Reading an antibody interface through side-chain swaps

The target here is a carrier domain-containing protein from unclassified Runella, and the binder is an antibody Fv. HC marks residues of its heavy chain and LC those of its light chain, numbered sequentially along each chain. Any residue without either label belongs to the target.

Target sequence: MVFDLVDLRQFMHRRYGIDPAKIHLGSELVADLGLDELDRIELFMYLEQRYEAIFPDESLIRYESILELIIYVVLKKMEEAIPKSPFFMAV

Starting design: VH: QVQLKQSGPGLVQPGGSLSITCTVSGFSLTSYDVHWVRQSPGKGLEWLGVIRVDGSTRYNTPFTSRLSINKDNSKSQVFFKMNSLQSNDTAIYYCARTLPFPLIRFDYWGQGTLVTVSA VL: DIQMTQSPVILSVSPGERVSFSCRASQSINYALHWYQQRTNGSPRLLIKYAILKFSGIPSRFSGSGSGTDFTLSINSVESEDIADYYCQQTFSYPLTFGAGTKLELK

Predicted starting complex, target first:
């Protein structure tokens, strides 16, 4: 499973008007990118549809940065697909 | 305010048992995992185990035979028990919280419990 | 098990100097690396999560960089309150493991 950061940048530019150059791994959704609560809900819905993932109800308070979103999408999808293997249990 | 408060220091004779209660506030044990870590001069910081939001546990291999972690969500308490202590188990024992997998990082720690195993 | 190697053992600096702490993993851990500060008689305090993300309330003089196997914690202008031990930790695989620490002291 590969996360497409270019696609995410394009979505955020189109939907929120955010300069794609401001969207990098360390960018904070609220403090740096200015997303309000509704924007973040819409972002999570986009990611859920795009990657066939599920964000828990607590997601608004847990995911502060682009990197944390990427980690969640990638590793949660791997957890659903991963057989019981010590190599993947910690991630 | 997120807080983890640990029960007080222990003096344990060789072969004895250790019990520490970690009482949490400012968050729910149904939303965060609690890990245990000890710190000793010989081995530094050493991960001991976890009790997860769903109540499942995992212990570091050297401790599987003598470590038990339990919790009571309604009392906001996590219970750490270790048996058969020896002198090299002298350490400061910490509880620490984290979001569940996949966002593991110890964002808040208890104050630590000094445990001394007398010779 | 993944070994975390920190260097140097001790850093001696004057206030206002820039310092860097090194942490190396025995295998790739991607971004699953965290930095902690521990002052004398204190508990560990999370500084940097996932190698590069500053934790809430941490002063701007702290930063983290790296991924894979080589990681750096930096303080761009050391203050006296920064005198502490600094530890890295990996959460890529069980058992979770820590480096042996680097002590920061004033000259």
């Amino acid at each position: 499973m590969v996360f497409d950061l270019v696609d995410l940048r394009q979505f955020m530019h189109r939907r929120y008007g955010i300069d794609p150059a401001k969207i990098h791994l360390g960018s904070e959704l609220v403090a740096d990118l200015g997303l309000d609560e509704l924007d973040r809900i819409e972002l999570f819905m986009y990611l859920e549809q795009r990657y066939e993932a599920i964000f828990p109800d607590e997601s608004l308070i847990r995911y502060e940065s682009i990197l944390e979103l990427i980690i969640y999408v990638v590793l949660k999808k791997m957890e659903e697909a991963i057989p019981k293997s010590p190599f993947f249990m910690a991630v | 305010q997120v807080q983890l408060k640990q029960s007080g220091p222990g003096l344990v004779q060789p072969g004895g048992s250790l019990s520490i209660t970690c009482t949490v506030s400012g968050f729910s044990l149904t939303s965060y995992d609690v890990h245990w870590v000890r710190q000793s001069p010989g081995k530094g910081l050493e991960w001991l185990g976890v009790i997860r939001v769903d109540g499942s546990t995992r212990y570091n291999t050297p401790f599987t035979s003598r470590l038990s972690i339990n919790k009571d969500n309604s009392k906001s308490q996590v219970f750490f028990k270790m048996n058969s202590l020896q002198s090299n188990d002298t350490a400061i024992y910490y509880c620490a919280r984290t979001l569940p997998f996949p966002l593991i990082r110890f964002d808040y720690w208890g104050q630590g419990t000094l445990v001394t195993v007398s010779a | 098990d993944i070994q975390m190697t920190q260097s140097p053992v001790i850093l001696s600096v004057s206030p206002g100097e820039r310092v860097s702490f090194s942490c190396r993993a025995s295998q790739s851990i991607n971004y699953a690396l965290h930095w902690y500060q521990q002052r004398t008689n204190g508990s560990p305090r999370l500084l940097i999560k996932y190698a590069i993300l500053k934790f809430s309330g941490i002063p701007s003089r702290f930063s983290g960089s790296g991924s894979g196997t080589d990681f750096t914690l930096s303080i761009n202008s050391v203050e006296s309150e920064d005198i502490a031990d600094y530890y890295c930790q990996q959460t890529f695989s069980y058992p979770l493991t820590f480096g042996a620490g680097t002590k920061l002291e004033l000259k």

The starting design sits across a mostly helical face and a nearby loop. On HC, Leu99 lies against Arg62, Phe101 and Pro102 cover Leu75 and its neighbors, Leu103 meets Tyr63, Glu68 and Ile71, and Arg105 forms a salt bridge with Glu68. On LC, Tyr31, Ile52 and Leu53 gather around Leu67, Tyr50 covers Ile71, Lys49 pairs with Glu64 and Glu68, and Phe92 and Tyr94 reach Phe87 and Met89. Both the structures and the direction of every binding change are computed, and no measurement has confirmed them.

Each candidate below carries swaps made on the baseline, the best design so far.

Problem: The first candidate combines HC leucine 103 to isoleucine with LC tyrosine 94 to isoleucine. Leu103 touches Tyr63, Glu68 and Ile71; Tyr94 rests on Met89. How does the pair fare?

Solution: Predicted affinity stays about level, and the baseline is kept. HC Ile103 holds all three contacts, while LC Ile94 trades Met89 for Ala90 and Val91. HC Arg52 gains a hydrogen bond to the backbone of Met89, but HC Arg105 loses its salt bridge with Glu68. These changes may roughly cancel.

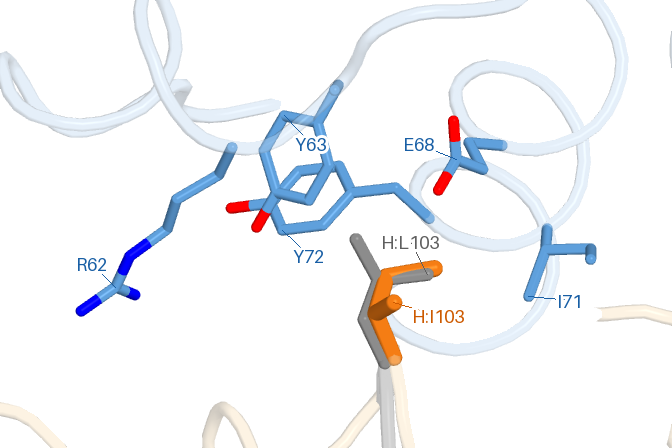
Close-up of HC leucine 103 to isoleucine, old side chain gray and new one orange, with target Arg62, Tyr63, Glu68, Ile71 and Tyr72 in blue. In every panel, a dashed line is a polar contact in that particular model; some don't hold up in repeat predictions, and the text doesn't count them.

Problem: Next come LC alanine 32 to leucine and LC tyrosine 94 to alanine. Ala32 has no steady target contact, and Tyr94 still rests on Met89. What does exchanging a small residue for a larger one, and a large one for a smaller, do?

Solution: Predicted affinity increases by a large margin, so both swaps enter the baseline. LC Leu32 reaches Ile71 and Leu75, while LC Ala94 only grazes Val91. The binder also shifts, bringing HC Pro102 onto Lys76, HC Ile104 onto Val91 and LC Tyr50 onto Glu68. Added nonpolar contact from Leu32 probably helps, but the two swaps cannot be credited separately.

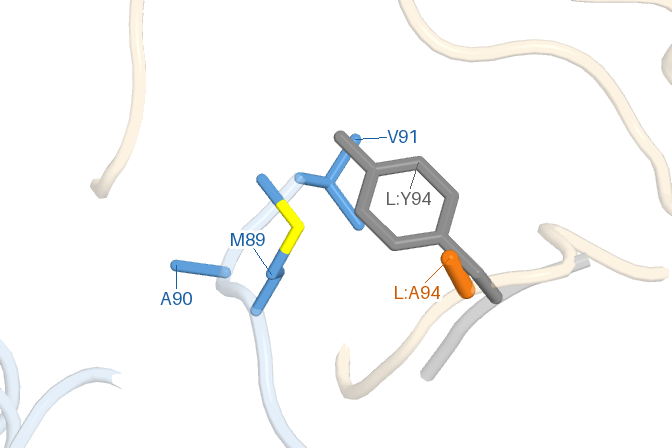
Close-up of LC tyrosine 94 to alanine near target Met89, Ala90 and Val91.

Problem: This candidate pairs HC serine 31 to aspartate with HC isoleucine 104 to lysine. The backbone of Ser31 hydrogen-bonds to Arg62, and Ile104 lies against Val91. Can these places take charge?

Solution: Predicted affinity decreases, and the baseline stands. HC Asp31 keeps the backbone bond but sits close to Glu58, which is also negative. HC Lys104 has no steady contact. Likely reasons are repulsion at the first position and lost nonpolar contact at the second, in unknown shares.

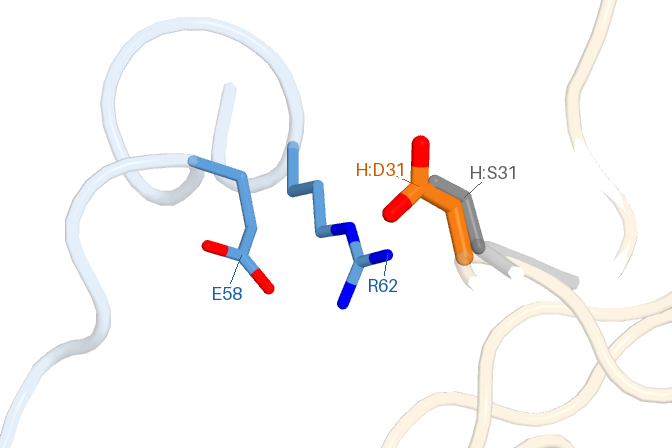
Close-up of HC serine 31 to aspartate beside target Glu58 and Arg62.

Problem: HC leucine 103 to isoleucine returns, now with LC leucine 53 to serine. Leu103 still meets Tyr63, Glu68 and Ile71, and Leu53 touches Ser65, Leu67 and Glu68. What happens with this new partner?

Solution: Predicted affinity decreases sharply, and neither swap is kept. The model gives no reliable placement, so the new contacts cannot be read. Serine is smaller and more polar than leucine, which may cost contact near Leu67, but that remains a guess.

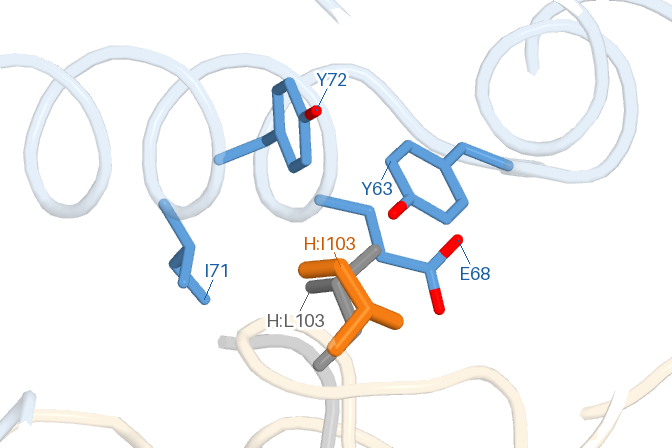
Close-up of HC leucine 103 to isoleucine with target Tyr63, Glu68, Ile71 and Tyr72.

Problem: Consider HC arginine 52 to glutamine together with HC phenylalanine 101 to leucine. Arg52 lies along Val91, and Phe101 touches Leu75, Glu79 and Ala90. Is a shorter or smaller side chain enough?

Solution: A decrease in predicted affinity follows, leaving the baseline unchanged. HC Gln52 has no steady contact, and HC Leu101 turns to Phe87 and Phe88, giving up its earlier partners. HC Pro102 also leaves Lys76. Leucine's smaller, non-aromatic side chain may cover the helix less well.

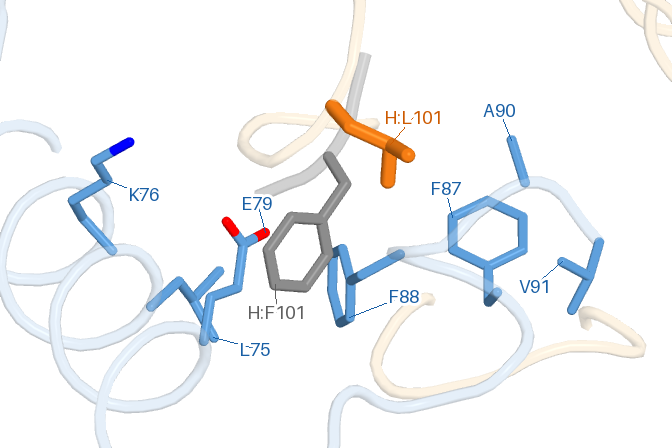
Close-up of HC phenylalanine 101 to leucine, with target Leu75, Lys76, Glu79, Phe87, Phe88, Ala90 and Val91.

Problem: Here HC arginine 58 to lysine joins LC leucine 53 to tyrosine. Arg58 rests on Met89 and hydrogen-bonds to its backbone; Leu53 covers Ser65, Leu67 and Glu68. Does keeping the charge, or adding a ring, serve the design?

Solution: Predicted affinity decreases sharply, and the baseline does not move. Again the placement is too uncertain to show what either new side chain touches. The contacts therefore offer no explanation, and the blame cannot be divided.

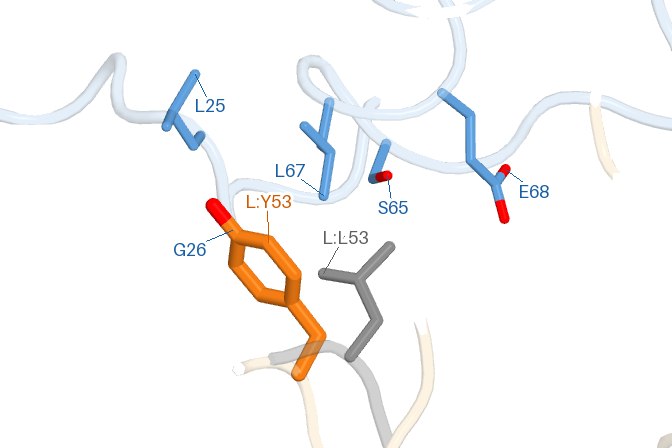
Close-up of LC leucine 53 to tyrosine around target Leu25, Gly26, Ser65, Leu67 and Glu68.

Problem: The swaps are now HC isoleucine 104 to arginine and LC leucine 96 to tyrosine. Both original residues lie against Val91. What do a long charged chain and a polar ring do there?

Solution: Predicted affinity decreases, and the baseline holds. HC Arg104 only brushes Ala90, LC Tyr96 moves from Val91 to Ala90, and HC Phe101 loses Ala90. A charged side chain is probably a poor match for nonpolar Val91, though Tyr96 may share the cost.

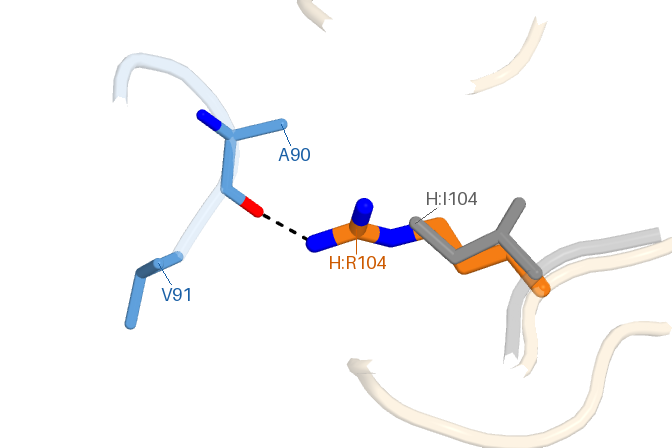
Close-up of HC isoleucine 104 to arginine near target Ala90 and Val91.

Problem: Two conservative swaps come together: HC arginine 105 to lysine and LC isoleucine 52 to leucine. Arg105 forms a salt bridge with Glu68, and Ile52 rests on Leu67. Does similar chemistry give a similar result?

Solution: There is little change in predicted affinity, and the swaps are not adopted. HC Lys105 has no steady contact, while LC Leu52 leans on Leu25 instead. HC Arg58 and LC Gln27 gain hydrogen bonds to the backbones of Ala90 and Phe87. Those gains may offset the lost salt bridge.

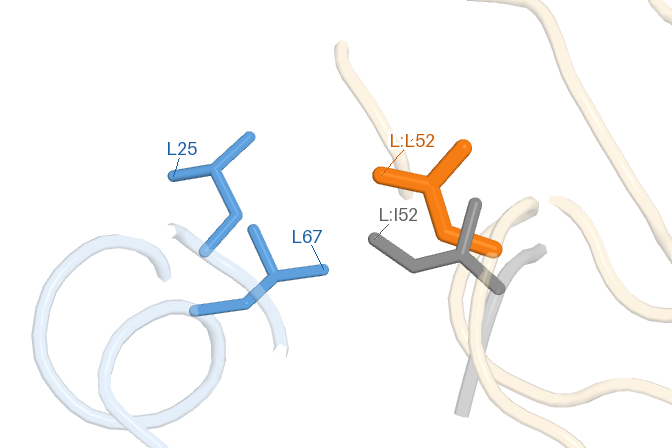
Close-up of LC isoleucine 52 to leucine beside target Leu25 and Leu67.

Problem: The next candidate has HC leucine 99 to proline and LC asparagine 30 to phenylalanine. Leu99 lies against Arg62, whereas Asn30 has no steady target contact. What follows from changing one residue in contact and one outside it?

Solution: Predicted affinity increases, and both swaps join the baseline. HC Pro99 scarcely meets Arg62, but LC Phe30 covers Ile70, Ile71 and Val74. HC Phe101 adds Lys76, and HC Arg58 and LC Gln27 bond to the backbones of Ala90 and Phe87. The large nonpolar ring of Phe30 is a likely contributor, though Pro99's share is unknown.

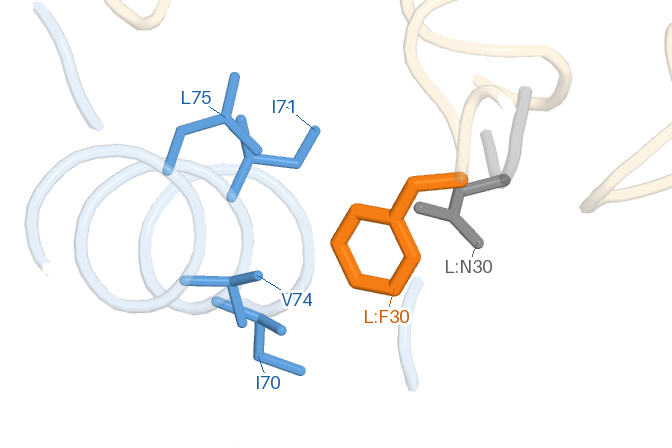
Close-up of LC asparagine 30 to phenylalanine over target Ile70, Ile71, Val74 and Leu75.

Problem: Now LC phenylalanine 30 becomes arginine, alongside HC isoleucine 104 to lysine. Phe30 covers Ile70, Ile71 and Val74, and Ile104 touches Val91. How do two positive charges behave in these spots?

Solution: Predicted affinity decreases sharply, so the baseline keeps its phenylalanine and isoleucine. LC Arg30 has only faint contact with Val74 and Met78, though HC Lys104 still reaches Val91. Hydrogen bonds from HC Arg52 and LC Gln27 also vanish. Charge in place of a ring on a nonpolar patch is a plausible reason.

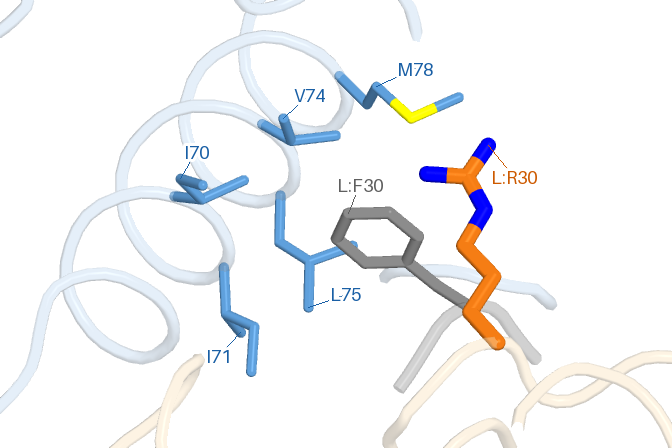
Close-up of LC phenylalanine 30 to arginine with target Ile70, Ile71, Val74, Leu75 and Met78.

Problem: HC arginine 52 to tryptophan is tried with LC phenylalanine 92 to leucine. Arg52 now hydrogen-bonds to the backbone of Val91, and Phe92 touches Met78 and Phe88. Can a large ring on one chain go with a smaller side chain on the other?

Solution: Predicted affinity decreases, and the baseline remains. HC Trp52 does gain Phe88 and Met89, while LC Leu92 moves to Phe87. However, the Arg52 bond is gone, as is HC Arg58's bond to the backbone of Ala90. Tryptophan's added surface may not repay that lost polar bonding.

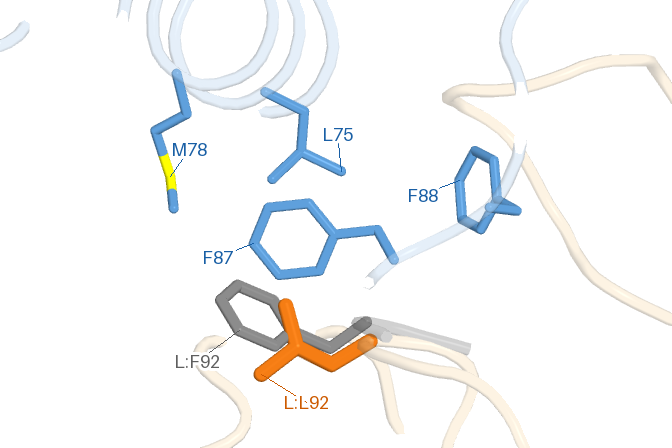
Close-up of LC phenylalanine 92 to leucine near target Leu75, Met78, Phe87 and Phe88.

Problem: Two positive residues change at once: HC arginine 105 to glycine and LC lysine 49 to arginine. Arg105 pairs with Glu68, and Lys49 with both Glu64 and Glu68. How much does this charge pairing matter?

Solution: Predicted affinity decreases, and the swaps are dropped. HC Gly105 makes no steady contact, and LC Arg49 keeps only Glu68. The binder also shifts, and HC Arg52 and Arg58 lose their backbone hydrogen bonds. Weaker charge pairing may contribute, but the shift clouds the cause.

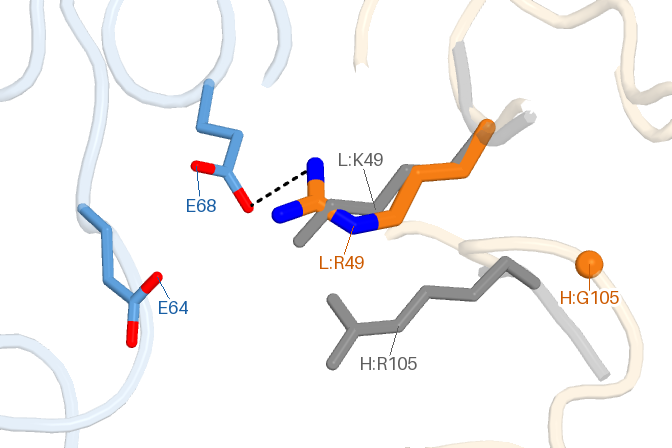
Close-up of LC lysine 49 to arginine and HC arginine 105 to glycine by target Glu64 and Glu68.

Problem: This time LC leucine 53 becomes lysine and LC phenylalanine 92 becomes glutamine. Leu53 touches Leu67 and Glu68; Phe92 touches Met78 and Phe88. Can polar contacts replace nonpolar ones?

Solution: Predicted affinity decreases, and the baseline is retained. LC Lys53 gains a salt bridge with Glu28, a hydrogen bond to the backbone of Gly26 and contact with Ser65. Yet LC Gln92 has only faint contact with Phe88 and Met89, and HC Arg105 loses Glu68. The new polar bonds probably do not make up for the lost contacts.

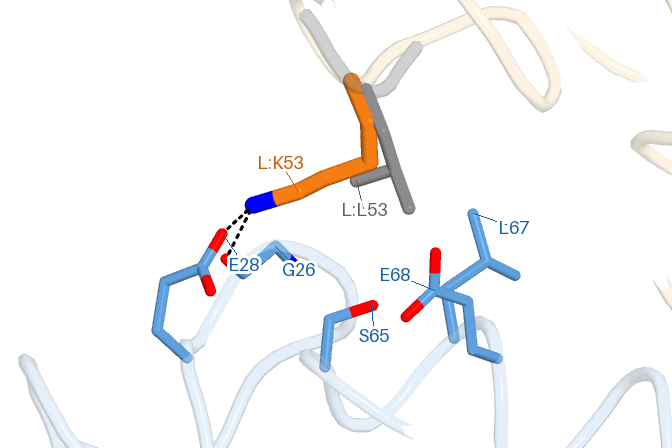
Close-up of LC leucine 53 to lysine with target Gly26, Glu28, Ser65, Leu67 and Glu68.

Problem: LC phenylalanine 30 to leucine is paired with LC leucine 53 to histidine. Phe30 covers Ile70, Ile71 and Val74, and Leu53 still touches Leu67 and Glu68. Is a smaller nonpolar residue sufficient at 30, and does a polar ring suit 53?

Solution: Predicted affinity decreases, and neither swap is carried on. LC Leu30 makes only light contact with Val74 and Leu75. LC His53 turns to Glu28, with a hydrogen bond, and HC Arg105 again loses its salt bridge. Leucine's smaller size may leave the patch less covered, but His53 could matter as much.

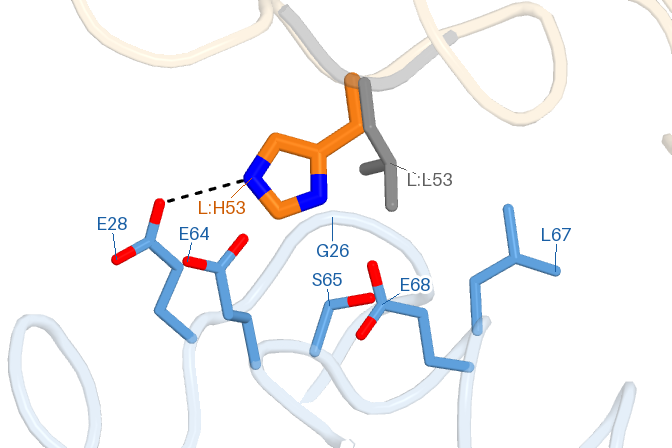
Close-up of LC leucine 53 to histidine with target Gly26, Glu28, Glu64, Ser65, Leu67 and Glu68.

Problem: HC proline 102 to valine comes with LC phenylalanine 92 to tyrosine. Pro102 touches Tyr72, Leu75 and Lys76, and Phe92 sits on Met78 and Phe88. Do these close relatives behave alike?

Solution: Predicted affinity decreases, and the baseline stays. HC Val102 keeps Tyr72 and adds Met89; LC Tyr92 meets Phe87 and gains a backbone-to-backbone hydrogen bond with Phe88. Meanwhile HC Phe101 leaves Leu75, Lys76 and Glu79 for Pro56. That lost nonpolar cover on the helix may outweigh the gains.

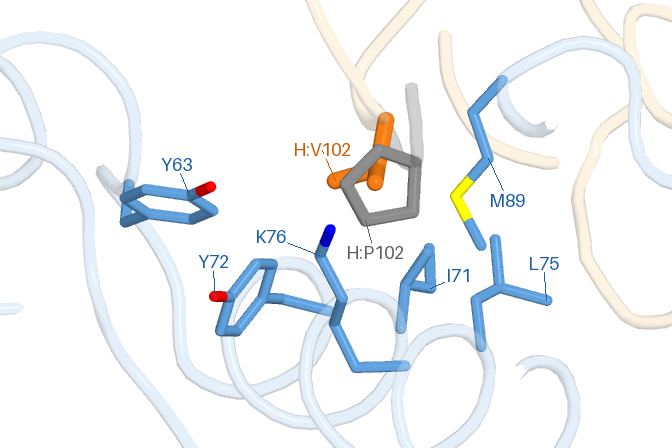
Close-up of HC proline 102 to valine amid target Tyr63, Ile71, Tyr72, Leu75, Lys76 and Met89.

Problem: What if HC isoleucine 104 becomes phenylalanine while LC tyrosine 31 becomes threonine? Ile104 lies against Val91, and Tyr31 against Leu25 and Leu67.

Solution: Predicted affinity decreases, with no update to the baseline. HC Phe104 finds no steady contact, and LC Thr31 only skims Leu67 and Ile71. HC Pro102 also loses Lys76, and LC Phe30 loses Ile70. Threonine's smaller side chain without a ring may cover less, while phenylalanine may simply be too large for position 104.

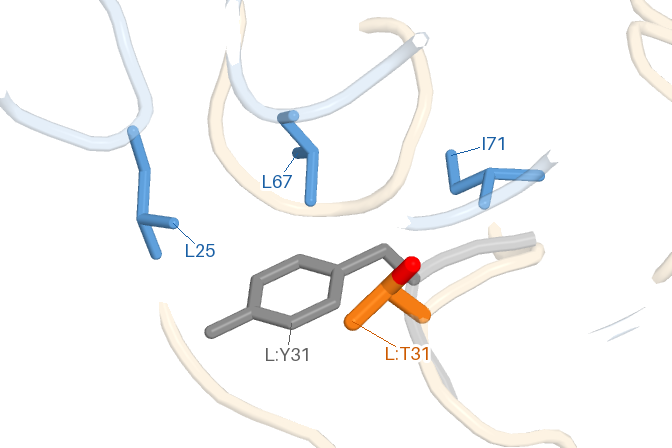
Close-up of LC tyrosine 31 to threonine near target Leu25, Leu67 and Ile71.

Problem: HC phenylalanine 101 to tyrosine is joined by LC phenylalanine 92 to glutamate. Phe101 touches Leu75, Lys76, Glu79, Phe88 and Ala90; Phe92 touches Met78 and Phe88. What does added polarity do at these two rings?

Solution: Predicted affinity decreases, and the baseline keeps both phenylalanines. HC Tyr101 retains only Leu75 and Ala90, while LC Glu92 hardly meets Val91. LC Gln27 also loses its bond to the backbone of Phe87. A negative charge probably suits the nonpolar surroundings of 92 poorly, though Tyr101 may add to the loss.

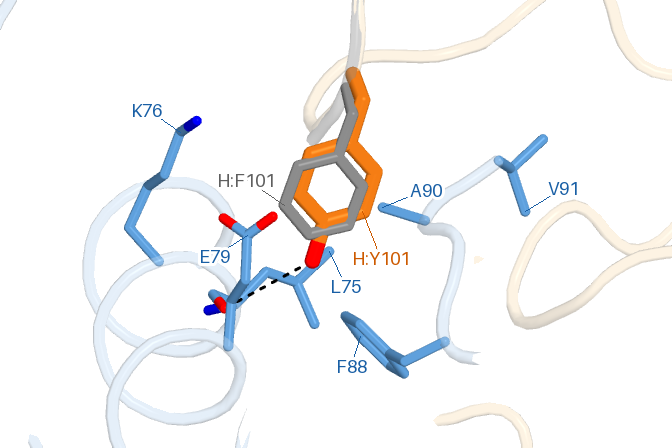
Close-up of HC phenylalanine 101 to tyrosine with target Leu75, Lys76, Glu79, Phe88, Ala90 and Val91.

Problem: In this candidate HC proline 102 becomes threonine and LC leucine 32 becomes asparagine. Pro102 touches Tyr72, Leu75 and Lys76, and Leu32 touches Ile71 and Leu75. Can polar side chains hold this ground?

Solution: Predicted affinity decreases, and the baseline is unchanged. HC Thr102 reaches Ile71, Tyr72 and Leu75, but LC Asn32 has only slight contact with Ile71 and Leu75. HC Phe101 again leaves Leu75, Lys76 and Glu79 for Pro56. Polar Asn32 is likely a weaker match for these nonpolar residues.

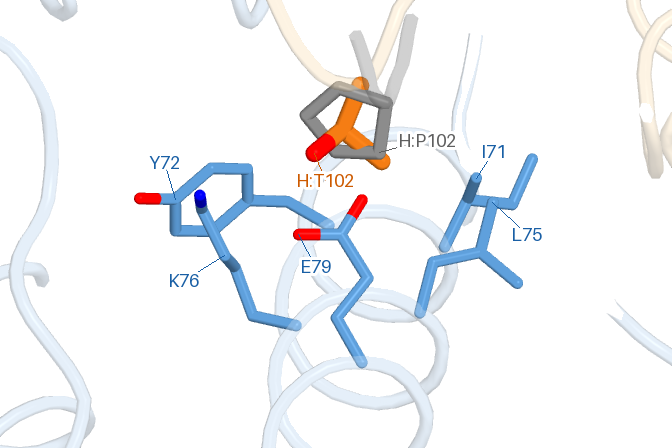
Close-up of HC proline 102 to threonine beside target Ile71, Tyr72, Leu75, Lys76 and Glu79.

The overall best is therefore the baseline with LC Leu32, LC Ala94, HC Pro99 and LC Phe30. Its predicted affinity is far higher than that of the starting design, and its modelled interface is confident.

Final design: VH: QVQLKQSGPGLVQPGGSLSITCTVSGFSLTSYDVHWVRQSPGKGLEWLGVIRVDGSTRYNTPFTSRLSINKDNSKSQVFFKMNSLQSNDTAIYYCARTPPFPLIRFDYWGQGTLVTVSA VL: DIQMTQSPVILSVSPGERVSFSCRASQSIFYLLHWYQQRTNGSPRLLIKYAILKFSGIPSRFSGSGSGTDFTLSINSVESEDIADYYCQQTFSAPLTFGAGTKLELK

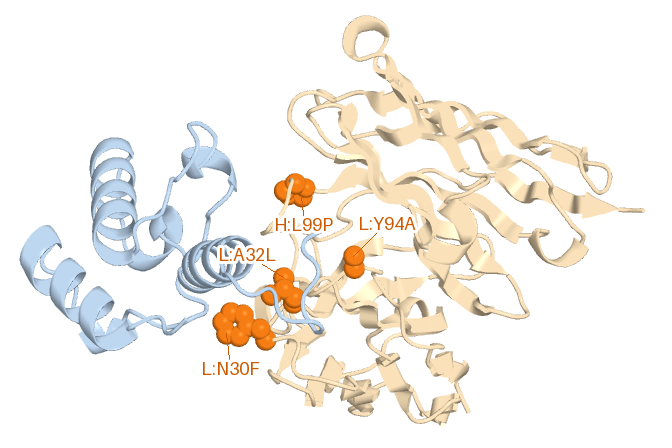
The whole final complex, target pale blue and binder pale orange, with the side chains that differ from the start as orange spheres.

What does this target want from a binder? The predictions favor nonpolar side chains over the helical patch of Ile70, Ile71, Val74 and Leu75. LC Phe30 and Leu32 supply them, and HC Phe101 and Pro102 extend the cover toward Tyr72, Lys76 and Glu79. At LC 30, both leucine and arginine appear in weaker candidates, so a large ring looks best there. Near the target's end, HC Ile104 meets Val91 and LC Phe92 meets Met78 and Phe88; every replacement tried at either position belongs to a weaker candidate. LC Leu53 shows the same pattern beside Leu67 and Glu68.

Charge has its place at the edges. LC Lys49 pairs with Glu64 and Glu68, and HC Arg105 with Glu68, although the lysine swap at 105 shows that losing the latter bridge need not lower the prediction. HC Arg52 and Arg58 are worth keeping for their hydrogen bonds to the backbones of Val91 and Ala90.

The predictions advise against charge at HC 104, LC 30 and LC 92, and against a negative residue at HC 31, near Glu58. All of this keeps some doubt, because every candidate carries two swaps and no single one is tested alone.